# A minibinder interface with an aliphatic sulfonate ABC transporter ATP-binding protein

## The starting design and its pose

The starting design is an 89-residue minibinder that lays its third helix against the target, the ATP-binding protein of a bacterial aliphatic sulfonate ABC transporter. All structures and outcomes described here are model predictions, not experimental results.

Target sequence: MATDVGRLTRVQGLTRRYGERLILDHLDLEIAPGEFVALLGRSGSGKSTLLRALAGLDDDVAGDGLVEVPAQVSVVFQDARLLPWQRVLDNVVLGLDGGERRGRESLAEVGLGGRERAWPSELSGGEQQRVALARSLVREPRLLLADEPFGALDALTRIKMHGLLRRLVERHRPAVLLVTHDVDEAIALADRVLVLDSGRIAAERRLGPGSTDIRTDLLLALGVTGEGA

Starting binder sequence: MTVEELFEKAEKKLLKAAEDFSDFEDLKEARKKFKKAAKKIEKEFKKAAKELLKKNGVDEEEMEEEVEKYTEELEGYMEFFSFNFLRFR

A model of the two together, with the target as the first chain:
């Protein structure tokens, strides 16, 4: 019997506070191996706090609860955070001894084959994000955390990046947590969408054939006060 | 010398610090040591950048705004190095 090599990403009873302010309030969450989850929420709902807890970047934050994540985790940020004094390939293989071949393959996957020797300043914002995706995936993470990864891109570029991300996820099959404010982005990419409100999951919707009224349901859970409410 | 050149120096110092601590077996301790070094680098950058802008006649409000923009970028690199780079080793 084949053993599933991936582990669940699991958060159980997670609390986090800044001073007296409770930001995450006994949050429970599981992400199955290979599952793409999108996390929506208003500013201050706790999205970034949850992402930091999963990333292990919250040692200074008070709290309790279980956080279990796979050993191989990568993060993609809204700013690509490329090192401008290093060429594109060197950025992709940063910290990876002998990674030139894997780095070139990863760049080809994101449509940047032939750009290995370019400097980051020669790239568009979308191309820089493609390099950041290649860098995050070159070590084959089991969990990919994406923090507003396309938020700085124009609408047409964002559509192209959605297609790219879907192809990369299908090929590498990481679990994904996408933090976004864009309801349509969440619907376009995720298997499951969660809405975080005041440190708790306020809504959960699975996407698939026969799903109806998903956009409206998510907007209502976000507290949108427009005519559609 | 420009604020951008000071910022590039700070970025290179962050990478060097991350490389120095990447050999630690304990990831949590490596991150703690890196965070301390990174805060020192950030403090030194802010001081130097403010001195340069003041010398060039930039007023206090404008100076604080420009330094803060660079500081936010530096903090982004600190996050990247803390999570991704130190884990890569």
């Amino acid at each position: 019997m084949a053993t599933d090599v991936g582990r669940l990403t699991r958060v159980q009873g997670l609390t986090r506070r800044y001073g007296e302010r409770l930001i995450l309030d006994h949050l429970d969450l599981e992400i199955a191996p290979g599952e793409f989850v999108a996390l929506l929420g208003r500013s201050g709902s706790g999205k970034s706090t949850l992402l930091r807890a999963l990333a292990g970047l919250d040692d200074d934050v008070a709290g309790d609860g279980l956080v279990e994540v796979p050993a191989q985790v990568s993060v993609v940020f809204q700013d690509a955070r490329l090192l401008p004094w290093q060429r594109v390939l060197d950025n992709v293989v940063l910290g990876l001894d002998g990674g030139e071949r894997r780095g070139r393959e990863s760049l080809a996957e994101v449509g940047l084959g032939g750009r290995e020797r370019a400097w980051p300043s020669e790239l568009s914002g979308g191309e820089q994000q493609r390099v950041a995706l290649a860098r995050s995936l070159v070590r084959e993470p089991r969990l990919l955390l994406a923090d507003e990864p396309f938020g700085a891109l124009d609408a047409l570029t964002r559509i192209k990046m959605h297609g790219l991300l879907r192809r990369l996820v299908e090929r590498h099959r990481p679990a994904v947590l996408l933090v976004t404010h864009d309801v349509d982005e969440a619907i376009a990419l995720a298997d499951r969408v969660l809405v975080l409100d005041s440190g708790r999951i306020a809504a959960e919707r699975r996407l698939g054939p026969g799903s109806t009224d998903i956009r409206t349901d998510l907007l209502l859970a976000l507290g949108v006060t427009g005519e559609g409410a | 010398m420009t604020v951008e050149e000071l910022f590039e120096k700070a970025e290179k110092k962050l990478l060097k610090a991350a490389e120095d601590f990447s050999d630690f077996e304990d990831l949590k301790e490596a991150r703690k040591k890196f965070k301390k070094a990174a805060k020192k680098i950030e403090k030194e950058f802010k001081k130097a950048a403010k001195e340069l802008l003041k010398k060039n006649g930039v007023d206090e409000e404008e100076m604080e705004e420009e330094v803060e923009k660079y500081t936010e970028e530096l903090e982004g690199y600190m996050e990247f190095f803390s999570f991704n780079f130190l884990r890569f080793r």

Along helix 3, binder Tyr77 rests against target Arg81 and Leu83, and binder Glu79 forms salt bridges with target Arg52 and Arg81. Binder Phe80, Phe83 and Phe85 cover a largely nonpolar surface that includes target Leu57, Val75 and Leu94. Helix 1 of the binder brings Glu11, Lys12 and Leu15 against target Trp85, while Arg31 of helix 2 hydrogen-bonds to the backbone of target Gly56. The binder's C-terminal loop reaches target Ala71 and Arg139.

Each mutant is compared with the parent sequence, meaning the best design at that point. All edits are in the binder.

## Helix 3 and the C-terminal loop

Gly76Phe is predicted to be destabilizing for binding. In the parent sequence, binder Gly76 hydrogen-bonds through its backbone to target Arg81, whereas the mutant cannot be placed on the target with confidence. Glycine probably allows a close backbone approach that leaves little room for an aromatic ring, and it is retained.

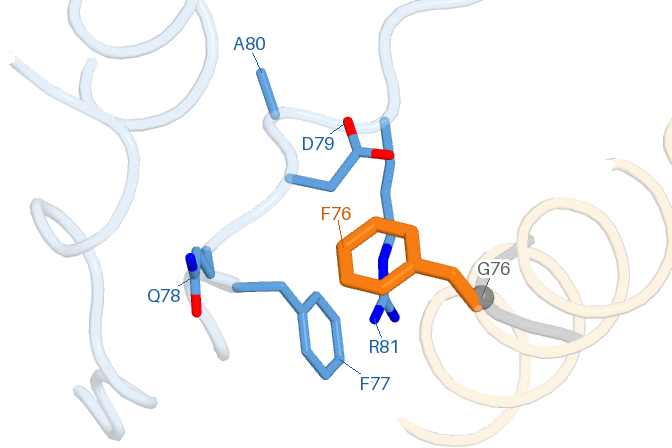
Gly76Phe laid onto the parent's pose, with the old side chain in gray, the new one in orange and target residues Phe77 through Arg81 in blue. Throughout, dashed lines are the polar contacts of just the one model drawn; the discussion ignores those that don't recur across predictions.

Phe88Pro is expected to make a looser binder than the parent sequence. Binder Phe88, in the terminal loop, lies against target Arg139 and makes a backbone hydrogen bond to it. No reliable pose emerges with proline, which removes the aromatic ring and restricts the backbone. Either change could disturb this contact, and the edit is dropped.

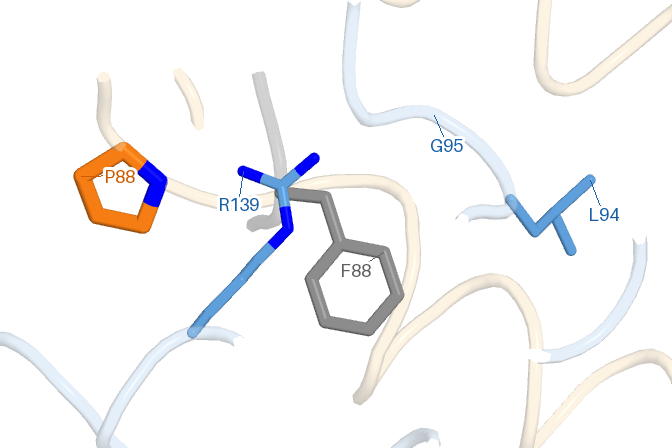
Phe88Pro laid onto the parent's pose, with target Leu94, Gly95 and Arg139.

Modelled binding to the target under Phe80Tyr is impaired. Binder Phe80 sits against target Leu94 and Arg135, and the placement of the tyrosine mutant is uncertain. Because the only addition is a hydroxyl, the site may lack either the space or a hydrogen-bond partner for a polar tip. Phenylalanine stays.

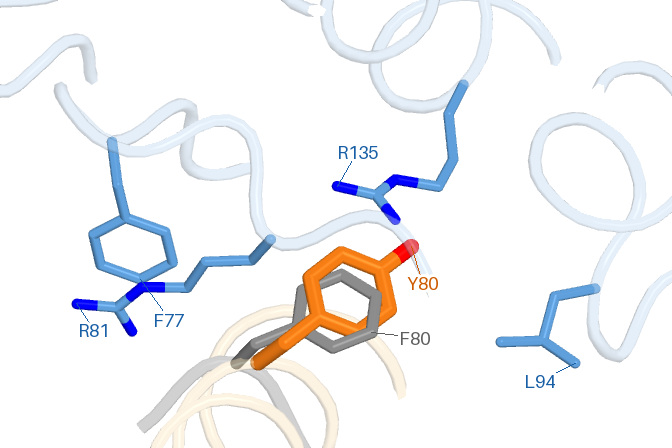
Phe80Tyr with target Phe77, Arg81, Leu94 and Arg135.

The Phe83Met mutant's affinity is estimated to be lower than that of the parent sequence. Binder Phe83 occupies a patch formed by target Ala55, Leu57, Val73, Ser74 and Val75, but methionine yields no well-defined complex. Although also hydrophobic, its slender, flexible chain may fill the patch less well and cost more to order. The starting design remains the parent.

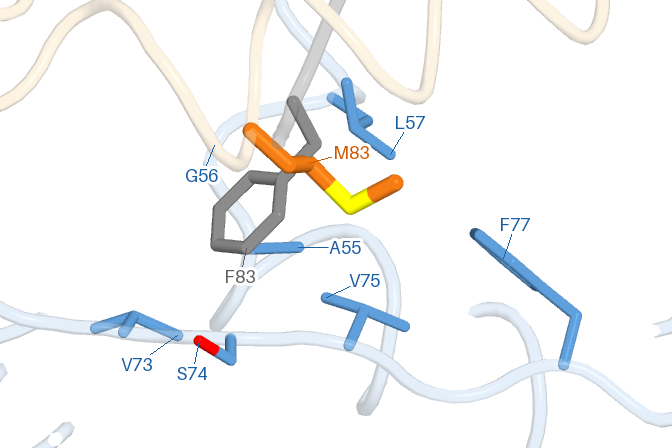
Phe83Met among target residues including Ala55, Leu57, Val73, Ser74 and Val75.

Ser82Leu is computed to be strongly stabilizing for binding. Binder Ser82 only grazes target Leu57, whereas leucine packs against it. Elsewhere, binder Glu8 gains contact with target Trp85, and binder Tyr77 with target Pro84. Leucine suits a nonpolar neighbor and favors a helix more than serine does, so either property could contribute. The edit is carried forward.

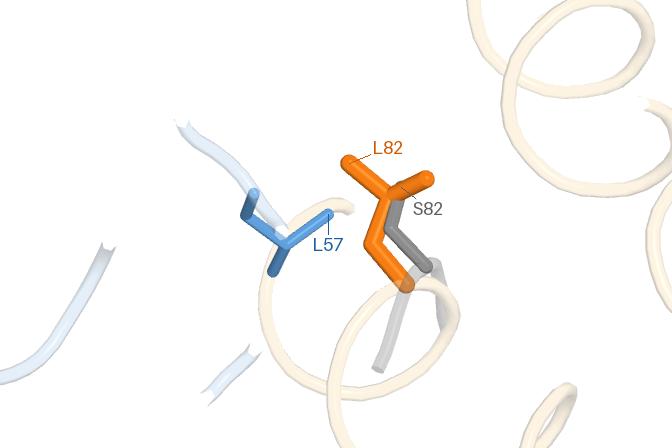
Ser82Leu beside target Leu57.

Asn84Leu is predicted to make a tighter binder than this new parent. Binder Asn84 contacts target Val75 and hydrogen-bonds to its backbone; leucine gives this up and settles against target Leu94. Salt bridges also appear from binder Arg31 to target Asp59 and from binder Lys35 to target Asp60, while binder Glu73 comes near the like-charged target Asp79. Binder Arg31 loses its contacts with target Ala55 and Leu57, and binder Tyr77 leaves target Pro84. The new packing and charge pairs plausibly outweigh these costs. The parent sequence now carries Ser82Leu+Asn84Leu.

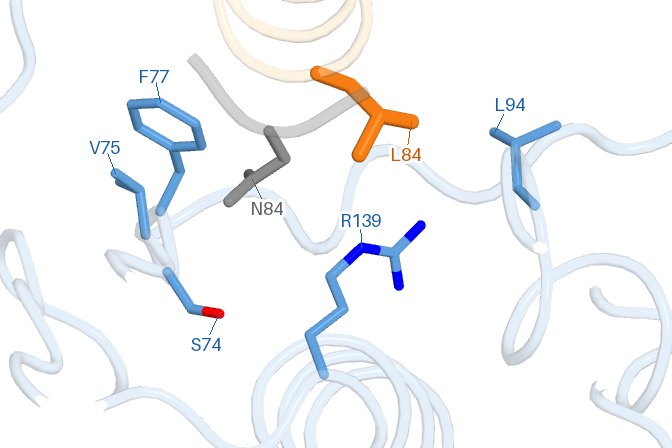
Asn84Leu with target Ser74, Val75, Phe77, Leu94 and Arg139.

## Along the target loop from Asp79 to Gln86

Predicted binding under Phe81Leu is severely impaired. Binder Phe81 leans on target Leu83, while leucine keeps no consistent contact with the target. Hydrophobicity alone seems insufficient here, perhaps because the longer reach of the ring is needed to span the gap. The edit is not kept.

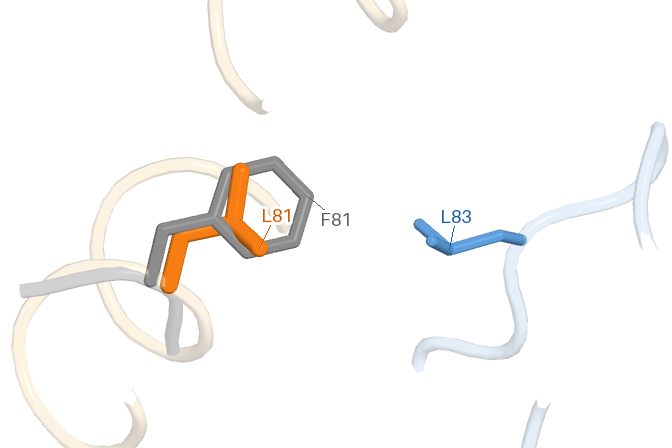
Phe81Leu beside target Leu83.

The affinity of the Leu15Ser mutant is estimated to be far below that of the parent sequence. Binder Leu15 now only brushes target Leu83, Trp85 and Gln86, and serine keeps just a marginal contact with Trp85. Binder Phe80 also shifts from target Phe77 to Leu94. These small changes do not readily explain so large a loss. Leucine, which is retained, may support helix 1 or its packing within the binder.

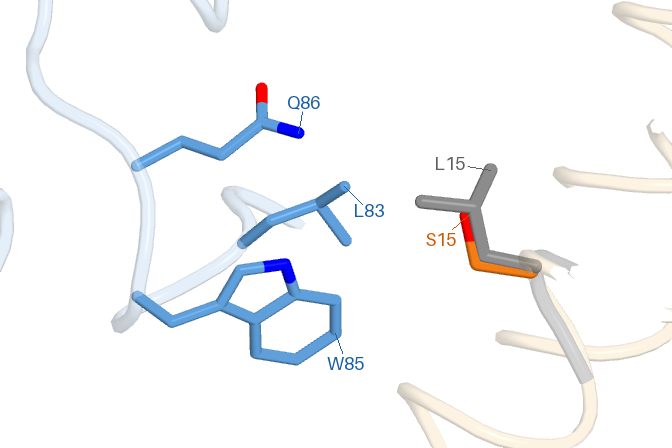
Leu15Ser with target Leu83, Trp85 and Gln86.

Glu73Lys is modelled as neutral for binding. Binder Glu73 lies near target Asp79, so reversing its charge removes a possible repulsion, but the lysine finds no lasting partner on the target. The repulsion may be weak to begin with, as is common where water screens charges. The parent sequence is unchanged.

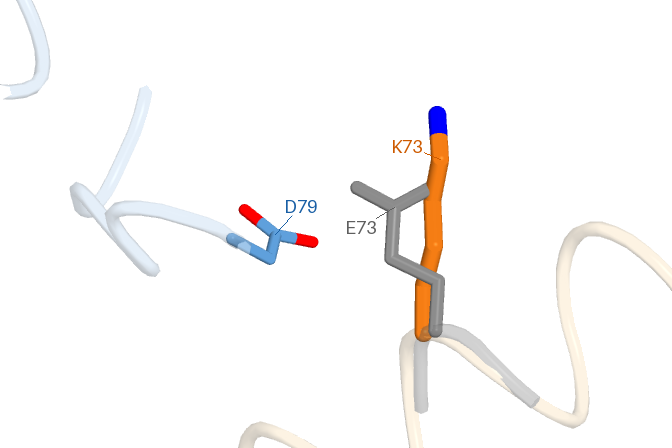
Glu73Lys near target Asp79.

## The surface around target Leu57 and Phe77

Phe83Leu is expected to make the binder neither tighter nor looser. Leucine keeps the ring's contacts with target Ala55, Leu57 and Val75, and exchanges target Val73 and Ser74 for Phe77. Binder Arg87 gains a hydrogen bond to the backbone of target Pro70, while binder Glu79 loses its salt bridge to target Arg81. An aromatic ring thus appears dispensable. Branched leucine may fit better than methionine, although the two are tested in different parents. The edit is not adopted.

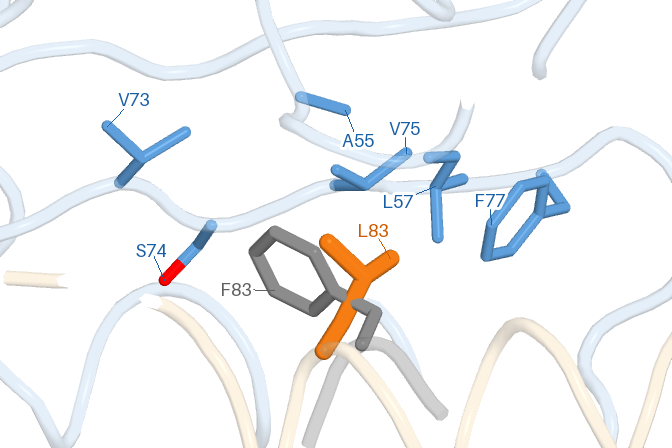
Phe83Leu among target Ala55, Leu57, Val73, Ser74, Val75 and Phe77.

Computed binding under Leu82Ala is preserved. Alanine makes only glancing contact with target Leu57, where binder Leu82 packs, and binder Phe80 gains contact with target Leu94. This qualifies the reading of Ser82Leu: since a small side chain serves about as well, that gain may owe more to replacing serine with a nonpolar, helix-favoring residue than to leucine's bulk. Leu82 stays in the parent sequence.

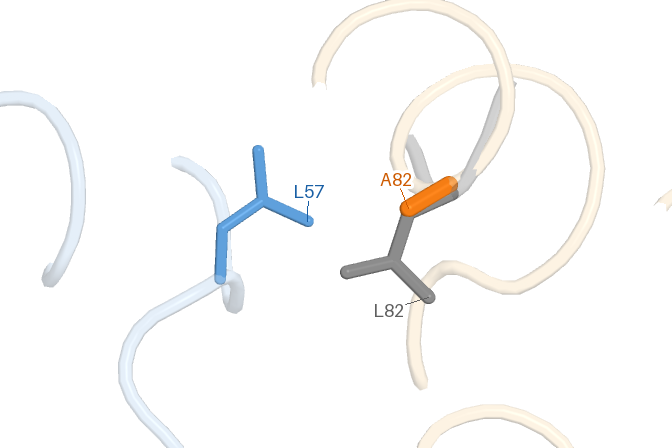
Leu82Ala beside target Leu57.

The Phe80Asp mutant's estimated affinity is much lower than that of the parent sequence. Binder Phe80 here nestles among target Phe77, Arg81 and Arg135, and with aspartate no dependable binding mode is found. Nearby arginines might suggest a site for an acid, but they also offer flat and aliphatic surfaces to a ring. Together with Phe80Tyr, this points to a preference for a large, wholly nonpolar side chain, and phenylalanine is kept.

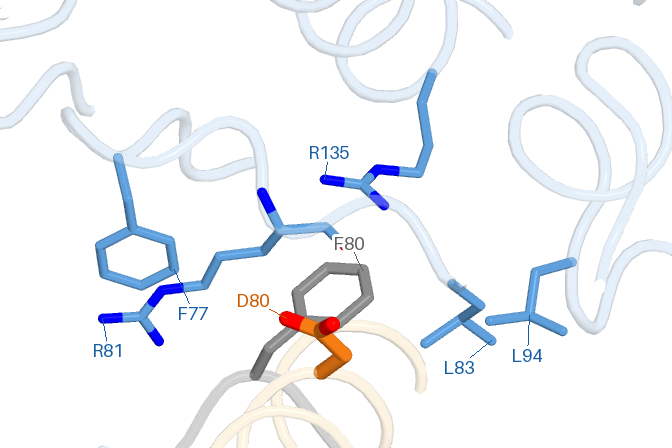
Phe80Asp with target Phe77, Arg81, Leu83, Leu94 and Arg135.

## Target Trp85 and the rim of the interface

Glu11Leu is predicted to stabilize binding. Both glutamate and leucine at binder position 11 lie against target Trp85, so the contacts alone do not distinguish them. A likely explanation is that leucine offers the indole ring a nonpolar surface without holding a charge partly out of water. The parent sequence becomes Glu11Leu+Ser82Leu+Asn84Leu.

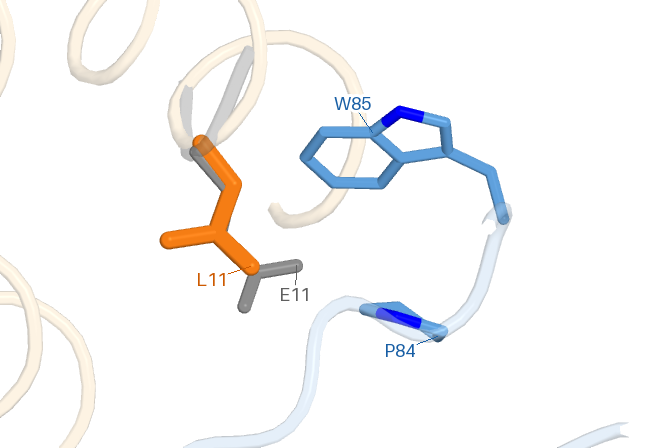
Glu11Leu with target Pro84 and Trp85.

Glu73Lys, applied to this updated parent, is expected to leave binding about as tight as before. Lysine replaces the like-charge pairing with target Asp79 but only skims that residue, and binder Leu84 loses contact with target Arg139. Again no salt bridge forms, suggesting that charge at this position matters little. The edit is set aside.

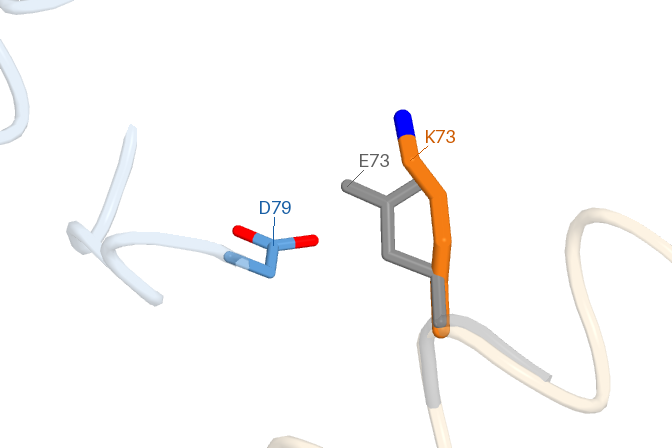
Glu73Lys in the updated parent, near target Asp79.

Binding under Glu8Val is predicted to be preserved. Binder Glu8 contacts target Pro84 and Trp85, while valine meets only Trp85. Replacing an acid with a nonpolar residue therefore does not help everywhere around this tryptophan. Valine's shorter reach or weaker helix preference may offset any benefit, and Glu8 remains.

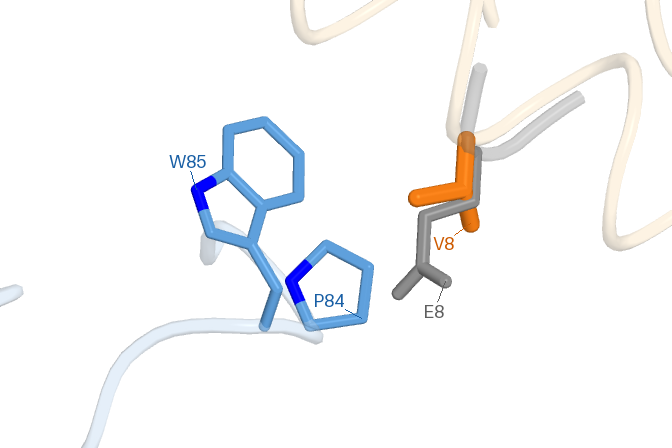
Glu8Val with target Pro84 and Trp85.

The Phe85Trp mutant has a lower computed affinity than the parent sequence. Binder Phe85 covers target Leu94 and Gly95, whereas tryptophan retains only Leu94. Binder Phe80 gains contact with target Leu94, but binder Glu79 no longer packs against target Arg52. The larger ring may sit less flat on this loop and nudge helix 3. It is not carried forward.

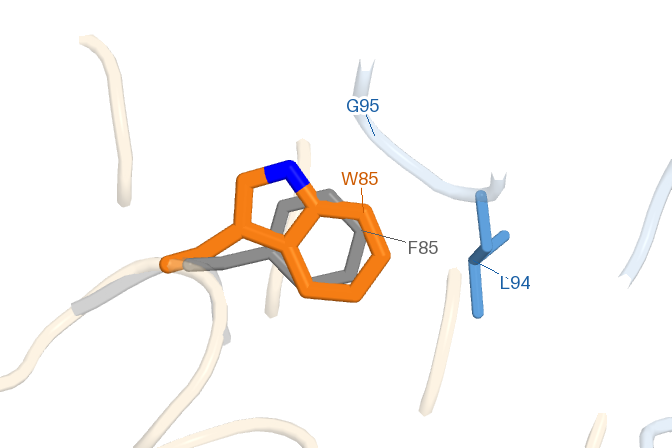
Phe85Trp with target Leu94 and Gly95.

Phe88Pro, made in the current parent, is modelled as neutral for binding. Binder Phe88 now has only a faint contact with target Asp59, and proline rests against target Gly56. The same edit is unfavorable in the starting design, where Phe88 engages target Arg139. With that interaction already absent, there is presumably less to lose. The parent sequence keeps phenylalanine.

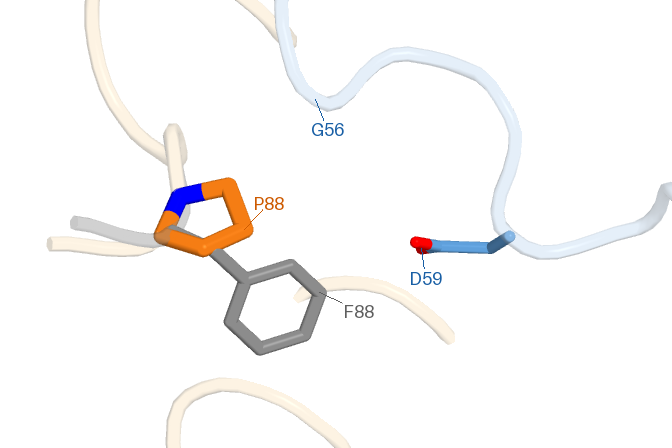
Phe88Pro with target Gly56 and Asp59.

Leu11Trp is predicted to make a far looser binder than the parent sequence. Binder Leu11 contacts target Trp85, and tryptophan extends over target Leu83 and Pro84 as well. Target Trp85 gains packing from binder Phe7 and a hydrogen bond from binder Glu8, but loses binder Lys12. Farther away, binder Glu79 loses its packing against target Arg52 and Phe77. The bulky ring may gain local contact at the expense of how helix 3 is seated, and Leu11 is retained.

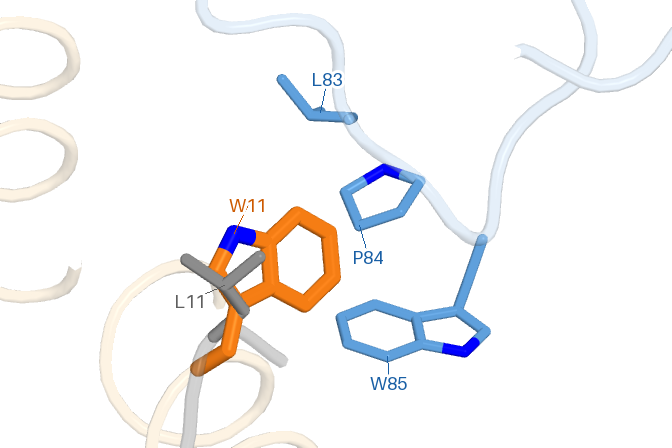
Leu11Trp with target Leu83, Pro84 and Trp85.

## The interface as a whole

The best design is Glu11Leu+Ser82Leu+Asn84Leu, which is predicted to bind far better than the starting design and has a confidently modelled interface.

Final binder sequence: MTVEELFEKALKKLLKAAEDFSDFEDLKEARKKFKKAAKKIEKEFKKAAKELLKKNGVDEEEMEEEVEKYTEELEGYMEFFLFLFLRFR

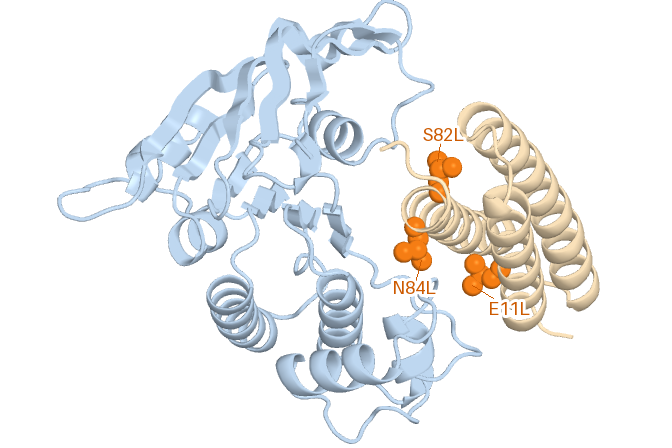
The whole final complex, with the target in pale blue, the binder in pale orange and the side chains of Glu11Leu+Ser82Leu+Asn84Leu as orange spheres.

The predictions favor a binder whose third helix presents a closely fitted nonpolar surface to target Leu57, Val75, Phe77, Leu83 and Leu94. Phenylalanine is preferred over the alternatives tried at binder positions 80, 81 and 85. Position 83 accepts phenylalanine or leucine, position 82 accepts leucine or alanine, and position 84 favors leucine over asparagine. Glycine suits the close approach at position 76. On helix 1, leucine is favored at position 11, against target Trp85, and at position 15, despite little direct contact there.

Around this core, binder Glu79 pairs with target Arg52 and Arg81, binder Arg31 and Lys35 meet the acidic patch of target Asp59 and Asp60, and binder Tyr77 and Arg87 hydrogen-bond to the target backbone. No mutant edits these residues, so their importance is untested. Binder positions 8 and 73 tolerate the edits tried, while proline at 88 is tolerated only in the later parent.

The predictions argue against polar or charged groups at binder position 80, serine at 15 or 82, a shorter side chain at 81 and, at least in the starting design, methionine at 83. They also disfavor excess bulk, whether phenylalanine at 76 or tryptophan at 11 or 85, even where the larger ring touches more of the target.